# Substitutions in a nanobody against an enterococcal PepSY protein

The target is a PepSY domain-containing protein from *Enterococcus*.

Target sequence: MKRILIGLALLIIFGHTTVGHTASFMNSKKISISVEEAVSIFQTEYPNTDITSLELDRSFGKYYYEIEGVDDSIEYKLTIDAKNKKVKNKEQELLDVEDQGSEQKKIDFSTIISTKQASKIAINHIGKGKTTDWKLDKNLSTTYWEVTVKKIGKTSKVSIDAISGKVLAVEEDD

Starting nanobody, numbered sequentially rather than by an antibody scheme: DVQLQESGGGLVQAGGSLRLSCAASGSILSFVTMGWWRQAPGKEREFVARIDDDGNTGLADSVKGRFTISIDSAENTLALQMNRLKPEDTAVYYCFAVWAEQYWGQGTQVTVSS

A model of the two together, with the target as the first chain:
């Protein structure tokens, strides 16, 4: 398996840098909207909120964005179908007193790398695999992508600084 | 070993323009993302602009509409076109690039006089 896939990838690379496009093309059939579009949908629904996390993952063969944002007192969660833009779920709950005024958790989407770039960095770093899930979050002052990479018999999570692209950590499940 | 070298910095009057260049020791098209950060005296380093291998760009709010980032594949360089410069743009500008690890240039000084 590994030899055949490597040989095919090398043949594709011979013509152009199309190996990355081939992988992106296959995933783009299930993910049609970008992070920017998903954020725009959230901001239209909740216009006076700060987004604090975003996740793109699979459930029952379909991809969904799950976006969390806050105002002064309420946390909102919106689930968006990543192919057709339909809102699948809306949730809200009161913030704990400790979490009110959570400006330090606000994500600035104009400065971060995309899921595509985060995936490439993750794969380049660990060598091989397929990216399946992406979580954008902020811890203290660091905004980071957590990228899930699956290989035969193994799952890795690669944490990447979302602004600089620096790999922060790699966690593996055997 | 990847090396990045900035050029094109200098002194310019407010309202003027400069074009920064960043040359890479290997193919510039091999990077996932490239861009520019800057550091003004007494301030933290801040993001300016990035371009990815698909040609998509991101710019800081403070430079939108004034700065343009691009790749010249024929020259193997990353460029930052800076128009309508302000004294607040005075900083050392650093080129960065990423594929598995991040790499930085040594920086080039831009000084905008009022």
């Amino acid at each position: 398996m590994k030899r055949i896939l490597i040989g095919l990838a090398l043949l594709i690379i011979f013509g152009h840098t199309t190996v990355g496009h081939t992988a992106s093309f296959m995933n783009s059939k299930k993910i049609s909207i970008s992070v920017e579009e998903a954020v725009s949908i959230f901001q239209t629904e909740y216009p006076n909120t700060d987004i604090t996390s975003l996740e793109l993952d699979r459930s029952f063969g379909k991809y969904y964005y799950e976006i969390e944002g806050v105002d002064d007192s309420i946390e909102y969660k919106l689930t968006i179908d990543a192919k057709n833009k339909k809102v699948k779920n809306k949730e809200q709950e009161l913030l704990d007193v400790e979490d009110q005024g959570s400006e330090q958790k606000k994500i600035d989407f104009s400065t971060i790398i995309s899921t595509k770039q985060a995936s490439k960095i993750a794969i380049n770093h660990i060598g091989k695999g397929k990216t399946t899930d992406w979580k954008l979050d902020k811890n203290l002052s660091t905004t980071y992508w957590e990228v899930t990479v699956k290989k035969i018999g193994k799952t890795s999570k690669v944490s990447i600084d979302a602004i600089s692209g620096k790999v922060l950590a790699v966690e593996e499940d055997d | 070993d990847v090396q990045l070298q900035e050029s094109g910095g200098g002194l310019v009057q407010a309202g003027g323009s400069l074009r920064l260049s960043c040359a890479a020791s290997g193919s510039i098209l091999s990077f996932v993302t490239m861009g520019w950060w800057r550091q003004a005296p007494g301030k933290e380093r801040e993001f300016v602009a990035r371009i990815d291998d698909d040609g998509n760009t991101g710019l800081a709010d403070s430079v939108k509409g004034r700065f343009t980032i691009s790749i010249d594949s024929a020259e193997n360089t990353l460029a930052l076109q800076m128009n309508r410069l302000k004294p607040e743009d005075t900083a050392v500008y650093y080129c960065f690039a990423v594929w598995a690890e991040q790499y930085w240039g040594q920086g080039t000084q831009v000084t905008v006089s009022s």

All structures and binding outcomes described here are computed predictions, and none comes from an assay.

## Gly58→Ala

Gly58, in the binder's CDR2, only grazes target Ser110. For the Gly58→Ala variant, the interface is predicted to bind far better, and it becomes the parent, the design on which further substitutions are made. Ala58 brushes target Ser110 and Thr111, and the pose shifts. Such light contacts hardly explain the gain; alanine may help by stiffening the backbone.

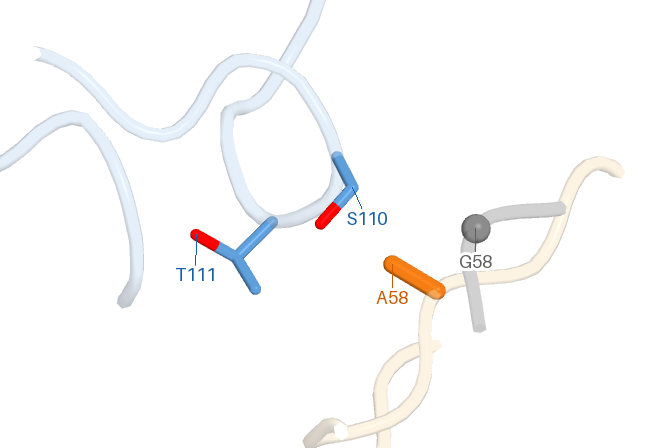
Gly58→Ala beside target Ser110 and Thr111, with the old residue gray, the new one orange and the target's residues blue. In every panel, a dashed line is a polar contact in that particular model; the discussion ignores those that don't recur across predictions.

## Val32→Phe

Val32 in CDR1 rests against the target's helical residues Gln117, Lys120 and Ile121. The Val32→Phe variant shows far poorer predicted binding and is dropped. No reliable pose emerges, possibly because the ring cannot fit where valine sits.

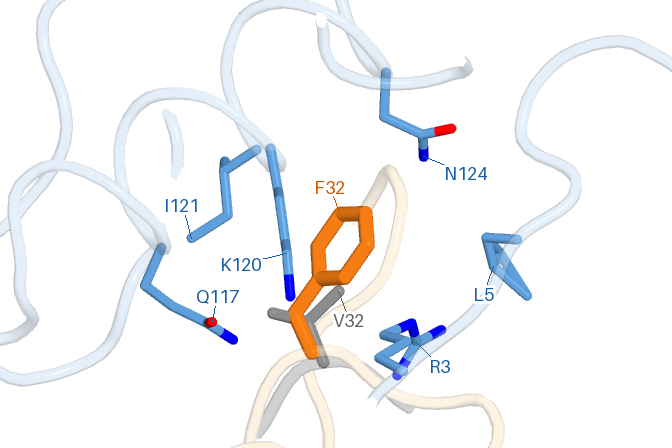
Val32→Phe with target Gln117, Lys120, Ile121 and Asn124.

## Arg50→Glu and Gln102→Met

Arg50 in CDR2 hydrogen-bonds to the backbone of target Thr111, Ile112 and Ile163 and lies against Ile113. Gln102 in CDR3 hydrogen-bonds to target Ser164 and contacts Lys166. The pair is flagged as probably far looser than the parent and is discarded. The complex cannot be modelled with confidence. Glutamate cannot donate arginine's hydrogen bonds, a plausible cause, but neither substitution is tested alone.

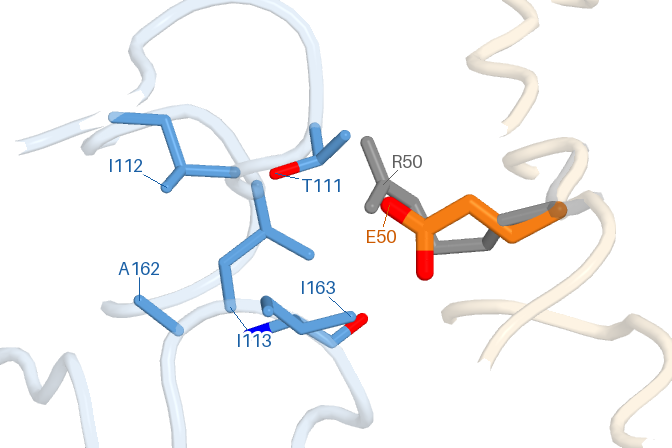
Arg50→Glu, overlaid on the parent's pose, with target Thr111, Ile112, Ile113 and Ile163.

## Thr33→Ile

Thr33 in CDR1 makes marginal contact with target Ser164. For the Thr33→Ile variant, the modelled interface binds better, making it the new parent. In a shifted pose, Ile33 meets target Ile113 and Gln117, while binder Asp53 settles against target Lys120. The larger, nonpolar side chain probably suits this partly hydrophobic surface.

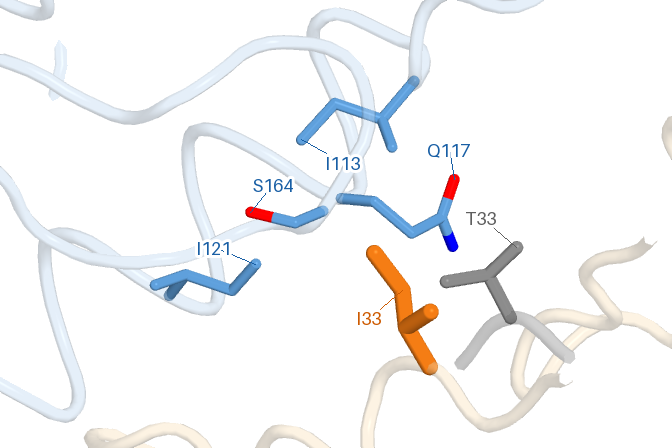
Thr33→Ile among target Ile113, Gln117, Ile121 and Ser164.

## Ala100→Thr and Glu101→His

In CDR3, Ala100 lies against target Asn124 and His125, and Glu101 grazes that histidine. The double variant shows much poorer computed binding, so the parent stands. Thr100 makes a backbone hydrogen bond to target His125 but lacks alanine's packing, and His101 finds no stable partner. The pose moves, and binder Asp53 and Val98 lose some packing. Either substitution could be unseating the loop.

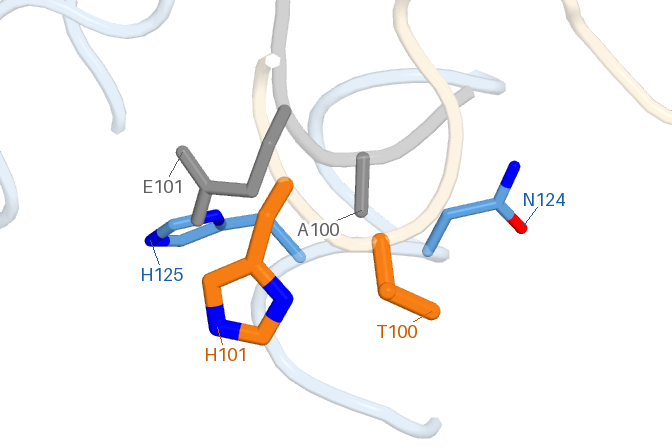
Ala100→Thr and Glu101→His beside target Asn124 and His125.

## Ser27→Trp

Ser27 in CDR1 has no persistent contact with the target. Ser27→Trp is predicted to be far looser than the parent and is set aside. Trp27 gains no lasting contact, while the pose shifts and binder Asp53 loses its packing against target Lys120. The bulky ring may act indirectly by reshaping CDR1.

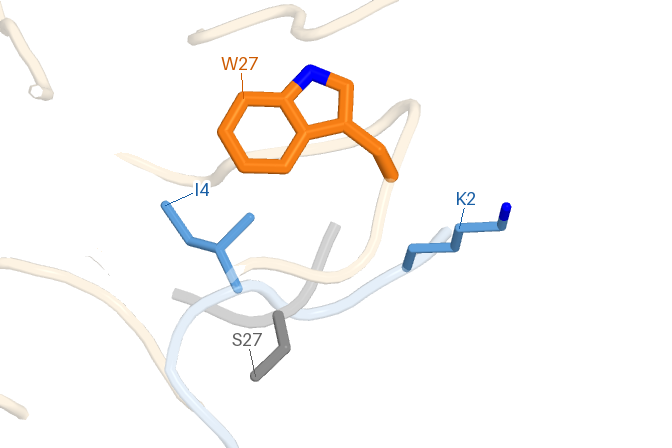
Ser27→Trp with target Lys2 and Ile4, the parent overlaid on the new pose.

## Ser30→Arg and Phe96→Asp

Ser30 in CDR1 has no steady partner, whereas Phe96 in CDR3 presses against target Ser164. For this variant, the interface is expected to bind better, and both substitutions enter the parent. Arg30 makes no stable contact, Asp96 only skims target Ser164, and binder Ile33 loses its packing with target Ile113. The contacts do not explain the improvement, and neither substitution can be credited alone.

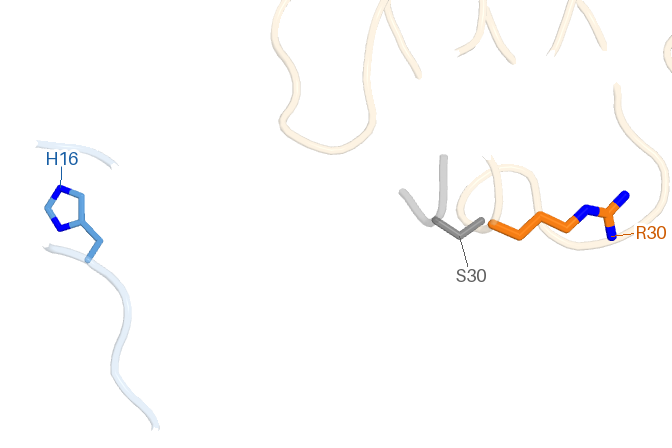
Ser30→Arg with target His16.

## Val98→Thr

Val98 in CDR3 sits against target Ile121 and Gly165. The Val98→Thr variant shows essentially unchanged predicted binding and is not adopted. The similarly shaped threonine keeps both contacts and adds a hydrogen bond to the backbone of target Ser164, which may merely repay the cost of desolvating its hydroxyl.

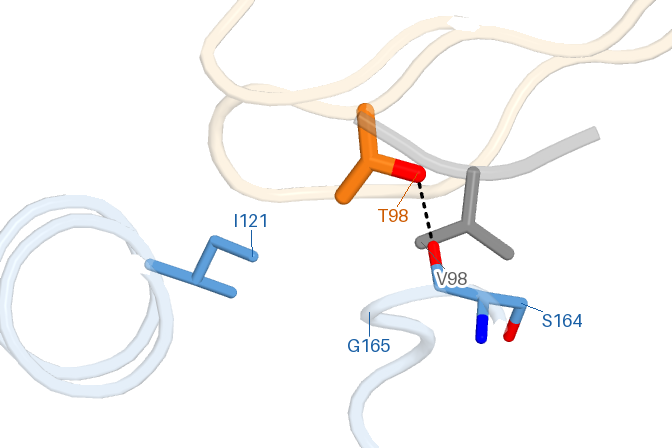
Val98→Thr with target Ile121, Ser164 and Gly165.

## Trp99→Arg

Trp99 in CDR3 engages target Asn124 through packing and a backbone hydrogen bond. The prediction flags Trp99→Arg as probably indistinguishable from the parent, which is retained. Arg99 preserves both interactions, suggesting that they do not require an aromatic ring.

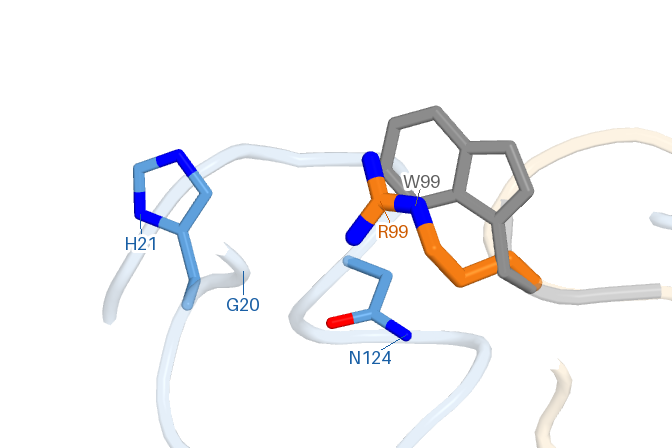
Trp99→Arg with target Gly20, His21 and Asn124, the parent overlaid on the new pose.

## Ala100→Asn

Binder Ala100 contacts target Asn124 and His125, now with a backbone hydrogen bond to the latter. For the Ala100→Asn variant, the computed interface binds about as well, and alanine stays. Asn100 loses packing against the histidine but keeps the other two interactions, which apparently suffice.

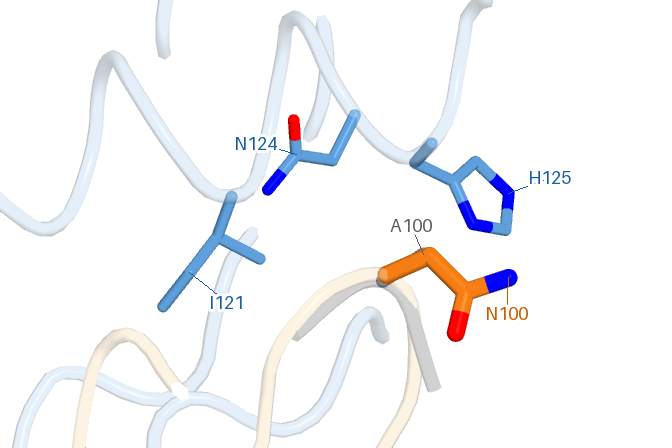
Ala100→Asn with target Ile121, Asn124 and His125.

## Asp52→Asn

Asp52 in CDR2 leans on target Gln117. The Asp52→Asn variant shows little change in modelled binding and is not kept. Asn52 makes the same contact, so the charge seems dispensable, as does the salt bridge lost between binder Asp54 and target Lys116.

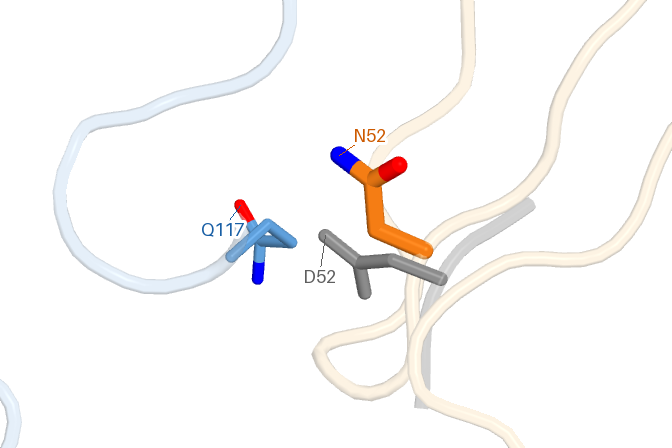
Asp52→Asn beside target Gln117.

## Asn56→Asp and Asp96→Phe

Asn56 in CDR2 has no consistent target contact, and binder Asp96 lightly touches target Ser164. This pair is expected to be far looser than the parent and is rejected. Asp56 finds no partner. The restored Phe96 again presses on target Ser164, but binder Ile33, Trp37 and Phe47 lose packing with target Gln117, Ile163 and Thr111, respectively. The ring may hold these residues off the target. That would fit the earlier gain when it is removed, although position 96 never changes alone.

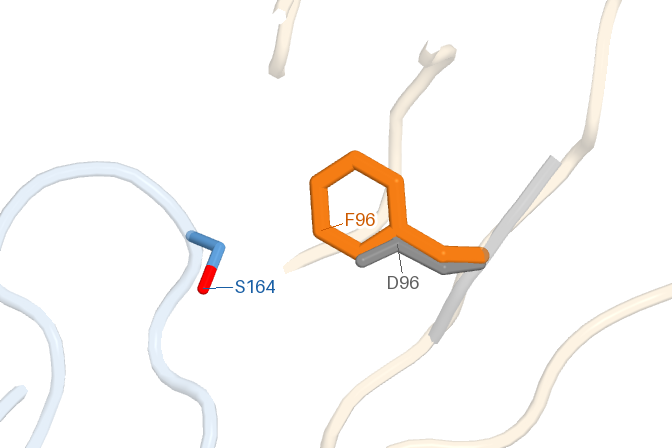
Asp96→Phe beside target Ser164, the parent overlaid on the new pose.

## Asp52→Gln

Binder Asp52, resting on target Gln117, is here exchanged for a longer amide. For the Asp52→Gln variant, the interface is predicted to bind much as before, leaving the parent in place. Gln52 reaches target Ile113 and hydrogen-bonds to Ser114 and Gln117. However, binder Arg50 loses two bonds to the target backbone and binder Asp54 loses its salt bridge, so gains and losses may cancel.

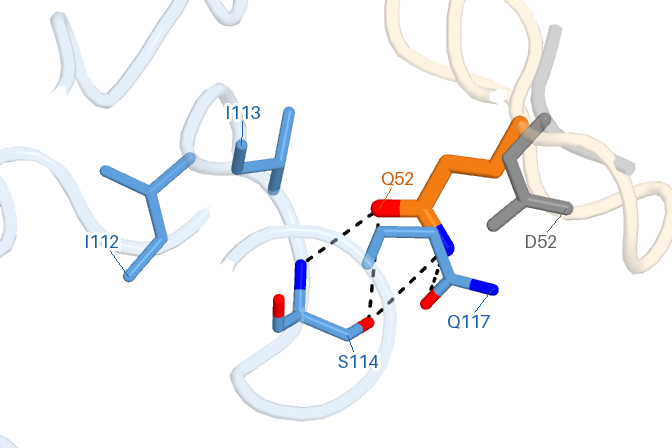
Asp52→Gln with target Ile112, Ile113, Ser114 and Gln117.

## Asp54→Asn

Asp54 in CDR2 forms a salt bridge with target Lys116. The Asp54→Asn variant shows about the same computed binding and is not carried forward. Asn54 gives up the bridge and merely brushes target Gln117, implying that this ion pair contributes little.

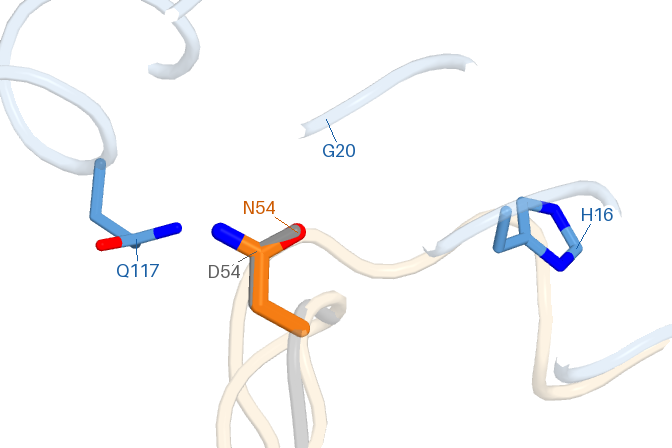
Asp54→Asn with target His16, Gly20 and Gln117, the parent overlaid on the new pose.

## Val32→Arg and Trp99→Ser

Binder Val32 nestles against target Gln117, Lys120 and Ile121, while binder Trp99 engages target Asn124. The prediction flags the pair as probably far looser than the parent, which stands. No dependable pose is found. Crowding at position 32, as suspected for phenylalanine, and repulsion from target Lys120 are plausible causes, though Ser99 may contribute.

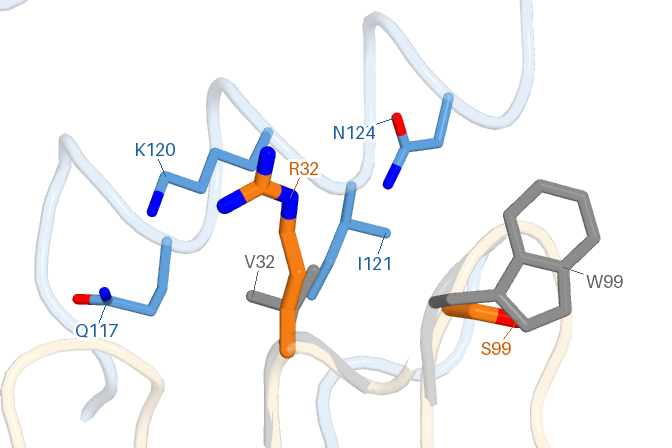
Val32→Arg and Trp99→Ser, overlaid on the parent's pose, with target Gln117, Lys120, Ile121 and Asn124.

## The final design and what the target favors

The best design carries Ser30→Arg, Thr33→Ile, Gly58→Ala and Phe96→Asp. It is predicted to bind far better than the starting nanobody, through a confidently modelled interface.

Final sequence: DVQLQESGGGLVQAGGSLRLSCAASGSILRFVIMGWWRQAPGKEREFVARIDDDGNTALADSVKGRFTISIDSAENTLALQMNRLKPEDTAVYYCDAVWAEQYWGQGTQVTVSS

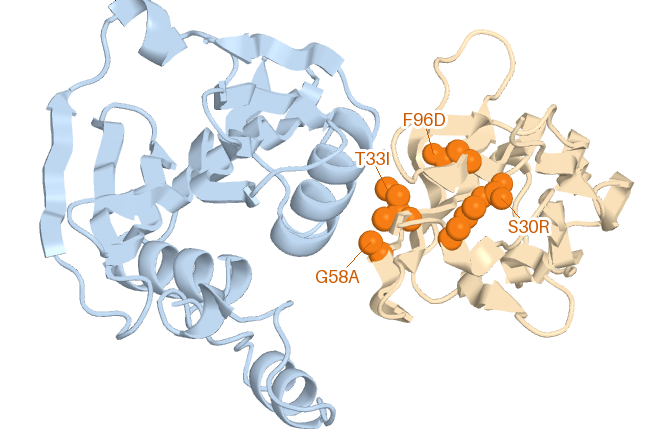
The final complex, with the target pale blue, the binder pale orange and side chains that differ from the start as orange spheres.

Against the target helix bearing Gln117, Lys120 and Ile121, the predictions favor compact, branched side chains: Val32, Ile33, and valine or threonine at 98. Binder Asp53 pairs with target Lys120, while positions 99 and 100 hold target Asn124 and His125 partly through backbone hydrogen bonds, tolerating arginine and asparagine respectively. Along the target's loops, the models rely on the binder's Arg50 as a hydrogen-bond donor and on its aromatic framework residues Trp37 and Phe47, though none is varied alone.

The predictions also favor alanine over glycine at 58, and Arg30 together with Asp96, but are indifferent to removing the charge at either 52 or 54. They disfavor bulky residues at 27 and 32, Thr100 with His101, Glu50 with Met102, and Asp56 with Phe96. Extra hydrogen bonds at 52 or 98 bring no predicted gain, suggesting that steric fit matters more.